Variants of a minibinder against a rhodanese-like domain protein

The starting design was a 64-residue minibinder with three strands and a helix, set against a rhodanese-like domain protein from Paracoccaceae. All structures and shifts in binding described here came from computation, not measurement.

Target sequence: MGLSSVEFEFGGQSLSIRRAADGESKLPSTYAQSDRTCPEHCIEPGTAAAGVKTLTELEVFAFMQQNVSLGTGLLIDARLPTEYADGTIPGAISVPGATLVGNNPYREDLLLALGAKGAIGQMDFSGAFDLLIFDDGPWSPTARQAVQLLLDAGYPAQKILYYRGGLQMWHVLGLYTESSSTRLLTG

Starting design: SNHLRSEVREVEIDEGVPDDDTMAWLRRILRRELDPEDEFIIVMLQEERRGGRKILYVVLYVRR

Computed backbone of the complex, before any changes:
Amino acid sequence: MGLSSVEFEFGGQSLSIRRAADGESKLPSTYAQSDRTCPEHCIEPGTAAAGVKTLTELEVFAFMQQNVSLGTGLLIDARLPTEYADGTIPGAISVPGATLVGNNPYREDLLLALGAKGAIGQMDFSGAFDLLIFDDGPWSPTARQAVQLLLDAGYPAQKILYYRGGLQMWHVLGLYTESSSTRLLTG
Amino acid sequence: SNHLRSEVREVEIDEGVPDDDTMAWLRRILRRELDPEDEFIIVMLQEERRGGRKILYVVLYVRR
Repeated sequence: MGLSSVEFEFGGQSLSIRRAADGESKLPSTYAQSDRTCPEHCIEPGTAAAGVKTLTELEVFAFMQQNVSLGTGLLIDARLPTEYADGTIPGAISVPGATLVGNNPYREDLLLALGAKGAIGQMDFSGAFDLLIFDDGPWSPTARQAVQLLLDAGYPAQKILYYRGGLQMWHVLGLYTESSSTRLLTG
Repeated sequence: SNHLRSEVREVEIDEGVPDDDTMAWLRRILRRELDPEDEFIIVMLQEERRGGRKILYVVLYVRR
């Protein structure tokens, strides 16, 4: 069974996950580094939290084709916004950990945008999106920290999934990323 | 349909704009840029100074 591309719908547009045919792209230096120290890049368990499923790439593709296309799930890039803008998985939205910390005055509004109802402390997540969360890869604590912040806010573990391979494995497998322009506002 | 997207924005602001007016100004600008039916939320992540100007890093979440 060969795989050349995976098509899915997002925001009324048809998007594609594509693999490099001849391996011409090189692994970016960020994902080729092998001398990372602990802390902060420690070898951690393969699970993000109790009740949170860990997915591999084929399951990520299925999530995009099913949950994202139906408008019931979101692919979440937990990395810094500048990293998101420089290159992310097609169809991902930016939800960096800083948006989820308890002292962020916009945290409640973000949870409402994710489909929660009510107010902090008594939120109903039954209609909230399923979230598939990733970061740079297994050496990064960022996605796991975002998962914990969501759980602390009351997000159900059963609605959270973790893509442990992240951008490192994405690049190792030759899968393309997409970049976006950061729009400057002045006034 | 009910879709959620995000946009990463840098916002450059004159130092003369008071801090308590910054978000009101940004909401007003974005209201004019976005489709009237869109709901949006601005989350400010970081602020830095660059040569007499204030730079805000925000994530904009848009839902129809």

The binder's first strand paired, backbone to backbone, with target Arg183 and Leu185. Its sheet lay against target Pro81, Tyr84, Ile93 and Ser94 and the helix bearing Asp109 and Ala113, while its own helix reached target Tyr106 and the end of the target chain.

The first variant was L4E/R5S/R9K. Binder Leu4 had rested on target Ala113, while Arg5 grazed target Ile93 and Arg9 lay near target Arg183. It was predicted to bind far worse than the start, and no reliable pose emerged. A charge in place of the leucine's nonpolar contact may have contributed.

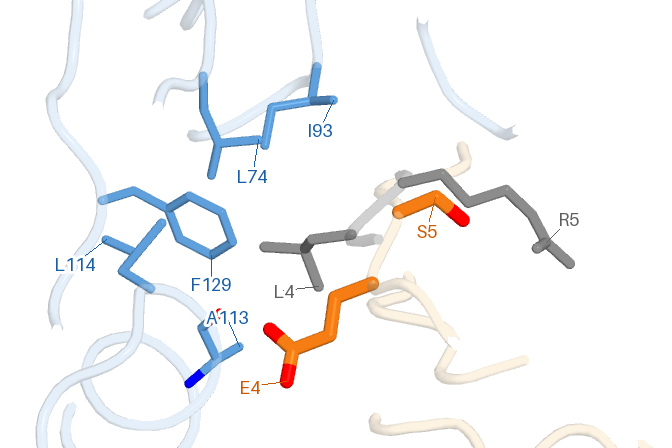
L4E and R5S near target Leu74, Ile93, Ala113 and Phe129, with old side chains gray, new ones orange and target residues blue. Dashes in these pictures mark polar contacts in a single prediction; the discussion ignores those that don't recur across predictions.

I13V/M44I altered binder Ile13, which had no steady contact, and Met44, which brushed target Tyr106. This variant was predicted to bind better and became the current lead. Neither new side chain added contacts, though binder Asn2 now met target Gly71, and His3 met target Phe10 and hydrogen-bonded to the Gly11 backbone. How the changes produced this was unclear.

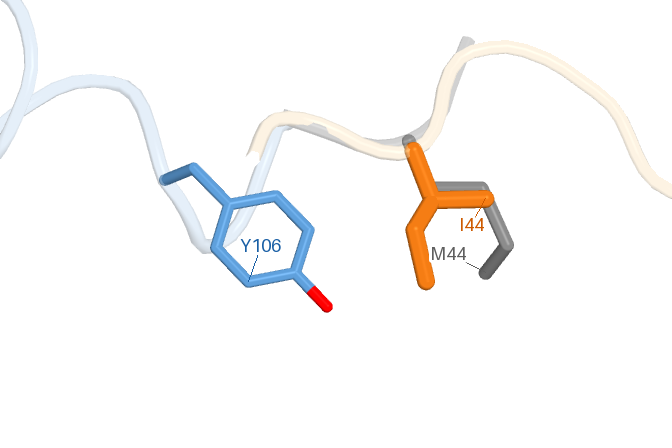
M44I beside target Tyr106.

In E10L/E12M/R63Y, both glutamates had paired with the target strand, and binder Arg63 had hydrogen-bonded to the backbone of target Leu112 and Ala113. A far weaker binder was expected. Leu10 kept its backbone bond, but Met12 lost contact and Tyr63 merely leaned on target Ala113, so lost hydrogen bonds were a likely cost.

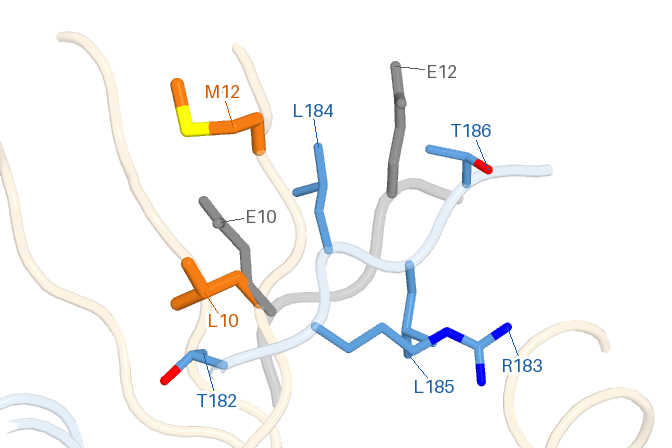
E10L and E12M along target Thr182 to Thr186.

Next came I29F/I44V/V59H. Binder Ile29 had skimmed target Leu185 and Gly187, Ile44 had brushed target Tyr106, and Val59 had sat against target Pro81. The variant was predicted to bind far worse and could not be placed with confidence. A polar histidine may have suited the proline surface poorly, though it was not tested alone.

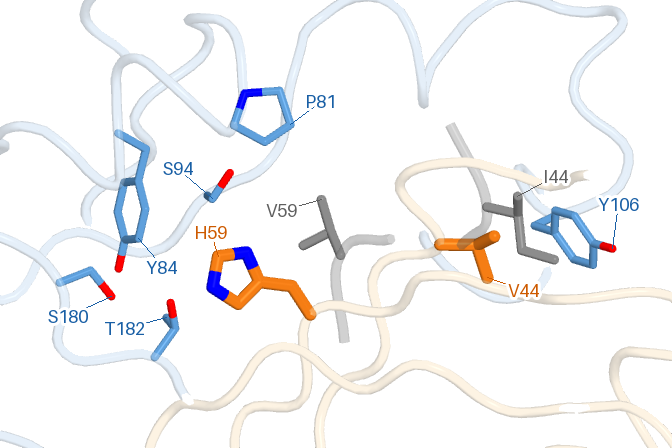
V59H and I44V with target Pro81, Tyr84, Ser94 and Tyr106.

R9I/I41A/I42P replaced binder Arg9, which lay against the likewise positive target Arg183, and two second-strand isoleucines: Ile41 on target Asp109 and Ala113, and Ile42 near target Tyr106. It was expected to be a stronger binder, and all three changes entered the current lead. Ile9 and Pro42 made only light contact, Ala41 still met target Asp109, and binder Tyr61 gained target Val95. Relief of charge repulsion was one plausible contribution.

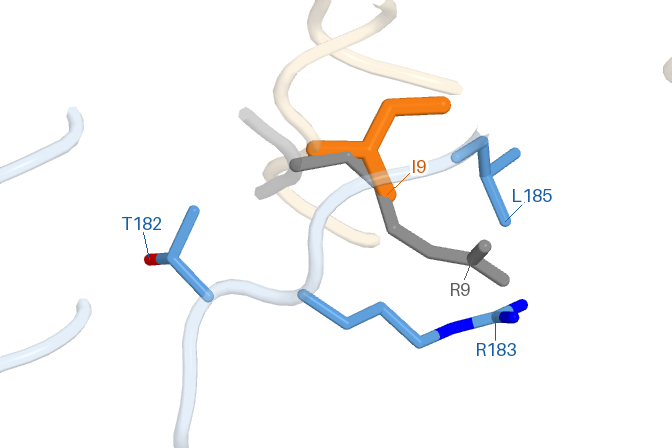
R9I beside target Thr182, Arg183 and Leu185.

L45G/V59I changed neighboring strands, where binder Leu45 had touched target Pro81, Ala98 and Thr99, and Val59 had touched target Pro96. Predicted to bind better, it became the current lead. Gly45 kept little contact, whereas Ile59 spanned target Pro81, Ser94 and Pro96, and binder Ile9 settled onto target Arg183 and Leu185. Removing bulk at one site and adding a little nearby may have seated the sheet better.

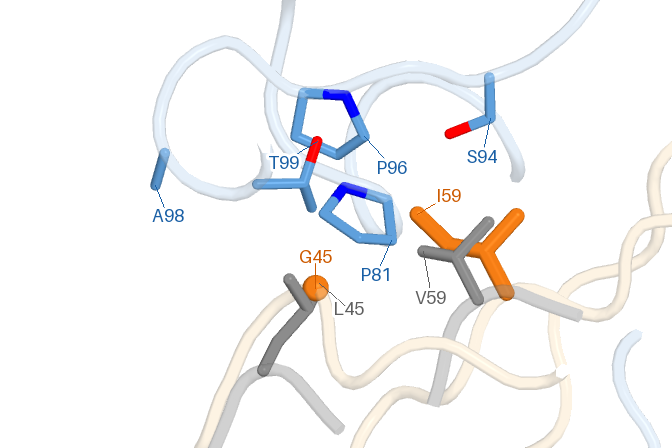
V59I and L45G among target Pro81, Ser94, Pro96, Ala98 and Thr99.

H3S/I59V removed the binder histidine lying on target Phe10 and Gly11 and shortened the isoleucine on target Pro81, Ser94 and Pro96. Predicted binding was about the same, so the current lead stayed. Ser3 hardly reached the target, while Val59 kept all the isoleucine's partners. Neither the histidine nor the extra methyl group seemed essential.

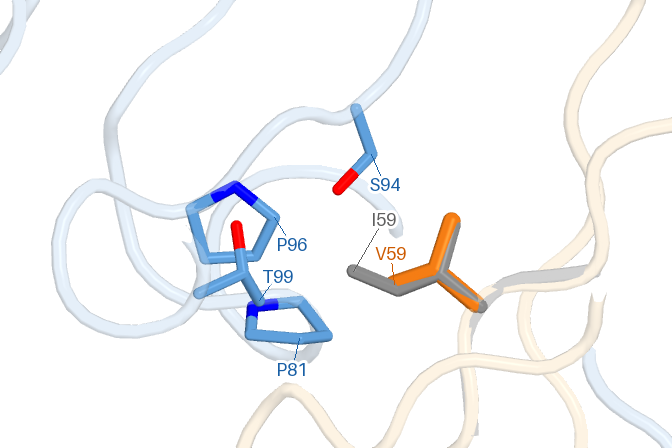
I59V against target Pro81, Ser94, Pro96 and Thr99.

In E10F/E12G, both glutamates had paired with the target backbone, and binder Glu10 had also hydrogen-bonded to target Thr182. The variant was predicted to bind far worse. Phe10 stayed paired and reached target Pro81, Thr82 and Ala85, but Gly12 lost its bonds to target Leu185 and Gly187. Flexible glycine may have frayed the end of the strand.

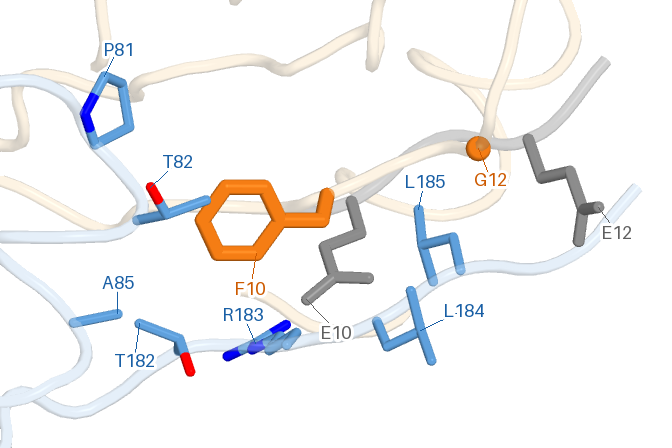
E10F and E12G with target Pro81, Thr82, Ala85 and Thr182 to Leu185.

S6L/E10Q/Q46M altered three hydrogen-bonding binder residues: Ser6 had bonded to target Tyr84 and Ser94, Glu10 to the target strand, and Gln46 to target Thr82. It was expected to be a much weaker binder, with no dependable pose to inspect. Leucine and methionine side chains cannot replace such polar bonds, and leucine may also have crowded the serine's site.

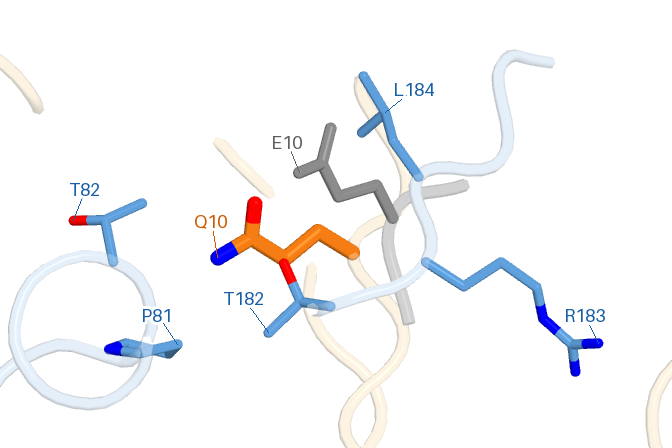
E10Q near target Pro81, Thr82 and Thr182 to Leu184.

E48L/Y61T changed binder Glu48, at the fringe of target Thr82, and Tyr61, which lay across target Ile93, Val95, Leu110 and Ala113 and bonded to the Ser94 backbone. The pair was predicted to bind far worse. Leu48 made no steady contact, and Thr61 only grazed the tyrosine's site, probably being too short to fill it or make the hydrogen bond.

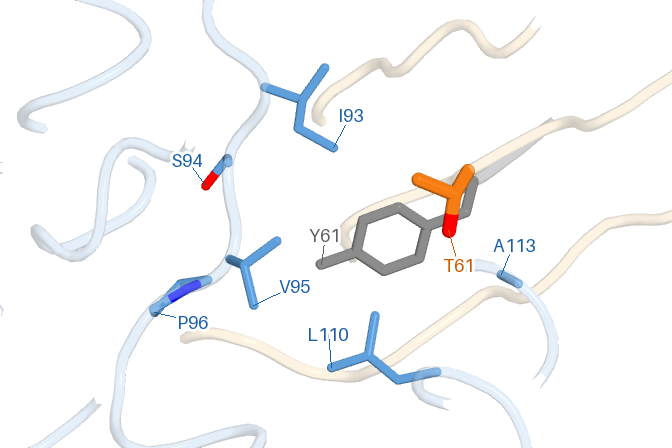
Y61T among target Ile93, Ser94, Val95, Leu110 and Ala113.

E10W/L26W/A41Y put aromatic rings at binder Glu10, on the target strand, and at Leu26 and Ala41, which lightly touched target Leu185 and Asp109, respectively. A far weaker binder was expected. Every ring found contacts, but binder Glu12 lost its strand pairing and Ser6 its bond to target Tyr84. The added bulk may have shifted the binder out of position.

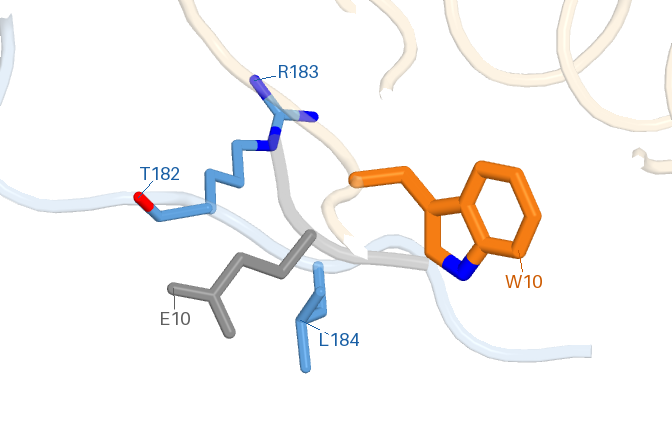
E10W beside target Thr182, Arg183 and Leu184.

H3E/E10R/I59V revisited binder His3 on target Phe10 and Gly11, Glu10 on target Thr182 and Leu184, and Ile59 on the target prolines. It was predicted to bind about as well as the current lead and was not adopted. Glu3 made little contact and Val59 kept its partners. Arg10 lost target Thr182 but retained Leu184 and the backbone pairing, suggesting that a negative charge was unnecessary there.

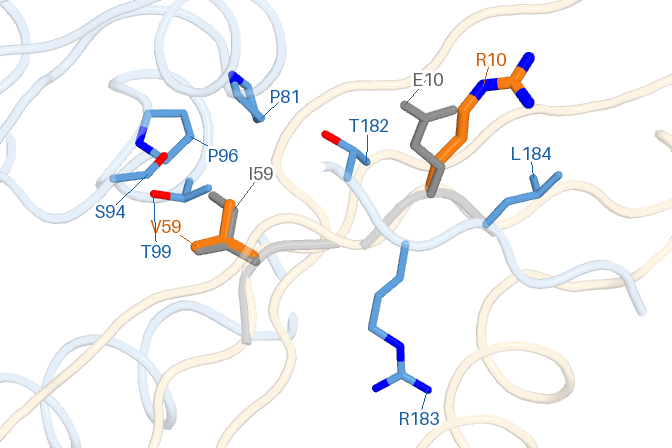
E10R and I59V with target Pro81, Ser94, Pro96 and Thr182 to Leu184.

In L26I/Q46E, binder Leu26 had just reached target Leu185, while Gln46 had lain on target Leu80 and Pro81 and hydrogen-bonded to Thr82. Expected binding was essentially unchanged, and the current lead stood. Ile26 had no steady contact. Glu46 reproduced the glutamine's interactions, probably because it has a similar shape and also accepts hydrogen bonds.

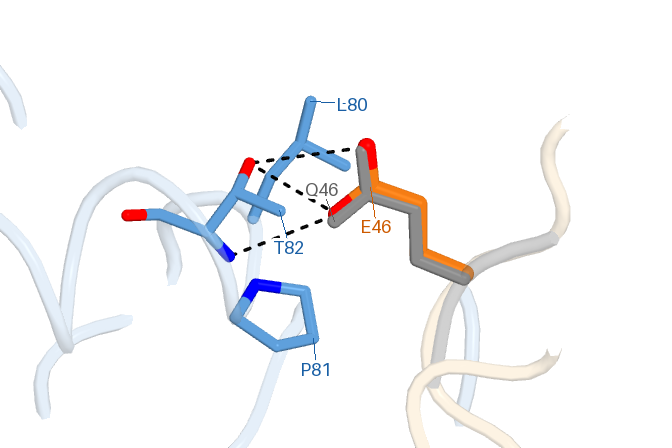
Q46E against target Leu80, Pro81 and Thr82.

V8W/W25L enlarged binder Val8, nestled among target Pro81, Tyr84 and Thr182, and shrank Trp25, which covered target Leu185 to Gly187. This variant was predicted to bind much worse. Leu25 lost contact, and neither Trp8 nor the Ser6 hydrogen bond held on to target Tyr84. Crowding at one site and lost cover at the other could both have mattered.

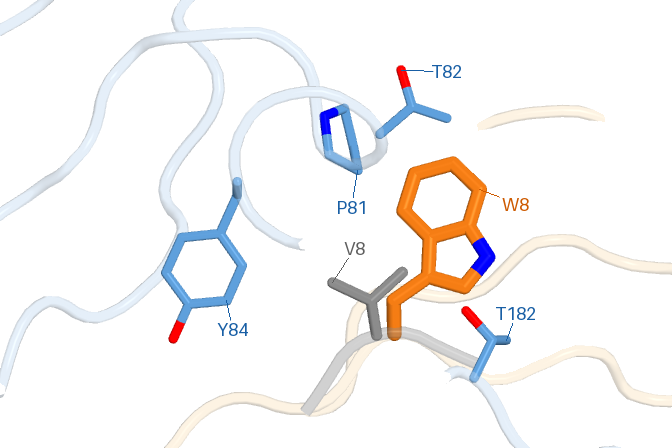
V8W among target Pro81, Thr82, Tyr84 and Thr182.

E10L/L30F/Y61H changed binder Glu10 on the target strand, Leu30 near target Arg183, and Tyr61 between target Ile93 and Leu110. It was expected to be a far weaker binder. Leu10 stayed paired and Phe30 made no steady contact. His61 kept the bond to target Ser94 but lost the surrounding packing, which suggested that the hydrogen bond alone was not enough.

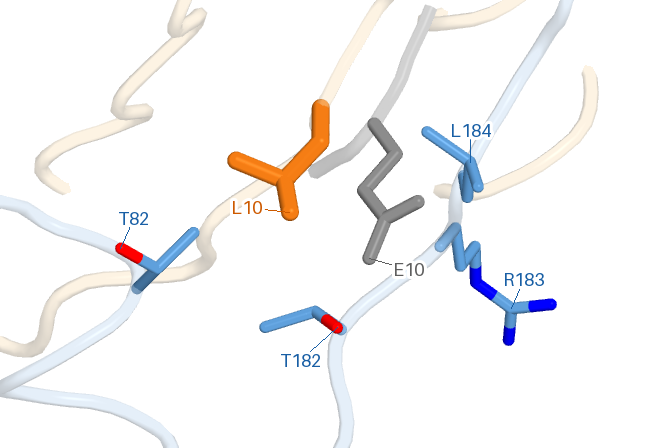
E10L near target Thr82 and Thr182 to Leu184.

E7Y/A41V replaced binder Glu7, which formed a salt bridge with target Arg183, and Ala41, which skimmed target Asp109. The variant was predicted to bind worse. Tyr7 had no steady partner, and although Val41 pressed on target Asp109, binder Arg27 lost its salt bridge to that residue. The lost charge pairs were a likely cause.

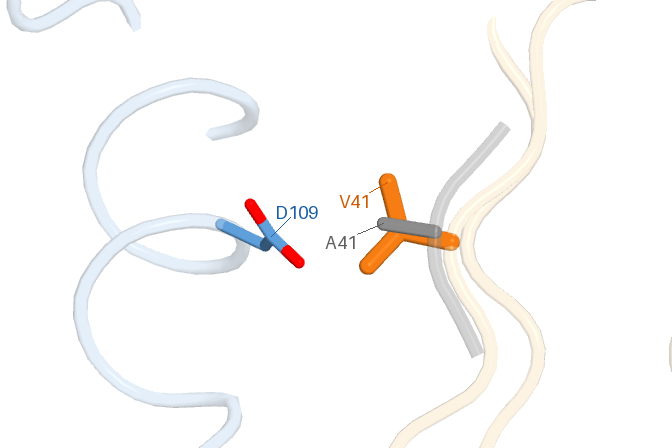
A41V beside target Asp109.

N2V/I9E/A41R altered binder Asn2 on target Phe129, Ile9 on target Arg183 and Leu185, and Ala41 near target Asp109. It was predicted to bind far worse and gave no trustworthy pose. Although both new charges had opposite charges nearby, lost nonpolar packing at binder position 9 or crowding at 41 may have outweighed any attraction.

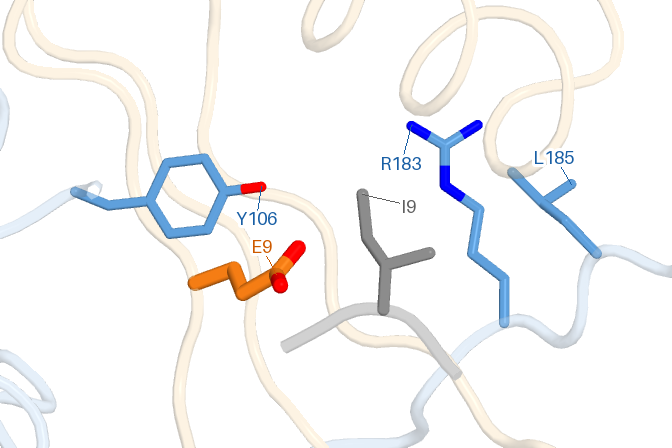
I9E near target Tyr106, Arg183 and Leu185, with the variant laid onto the earlier design's pose.

The best design overall carried R9I/I13V/I41A/I42P/M44I/L45G/V59I. It was predicted to bind far better than the start, with a confidently modelled interface.

Final design: SNHLRSEVIEVEVDEGVPDDDTMAWLRRILRRELDPEDEFAPVIGQEERRGGRKILYVILYVRR

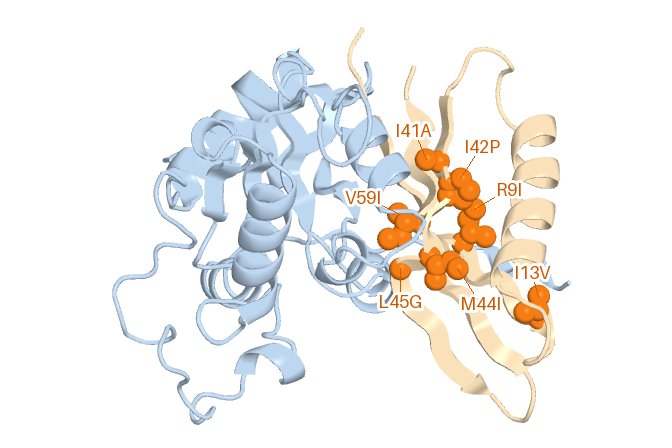
The whole final complex, with the target pale blue, the binder pale orange and side chains that differ from the start as orange spheres.

The predictions favored a binder whose first strand paired with target Arg183, Leu185 and Gly187 through positions 10 and 12. Glutamate or arginine served at binder position 10; its other replacements fared poorly, though always alongside further changes. Around that pairing, the favored design offered a nonpolar Ile9, acidic Glu7 and Glu33 for target Arg183, and a broad Trp25 over the end of the target chain.

Across the binder's sheet, the predictions favored a small hydrogen-bonding Ser6, a compact Val8, glutamine or glutamate at 46, valine or isoleucine at 59, and Tyr61 for both packing and a hydrogen bond. Nonpolar Leu4 and small residues at 41 and 45 completed the fit, while position 3 was tolerant. Since every variant combined changes, these preferences remained inferences. They argued against charge at binder positions 4 and 9, bulk at 6, 8 and 41, smaller side chains at 25 and 61, and anything that loosened the strand pairing at 12.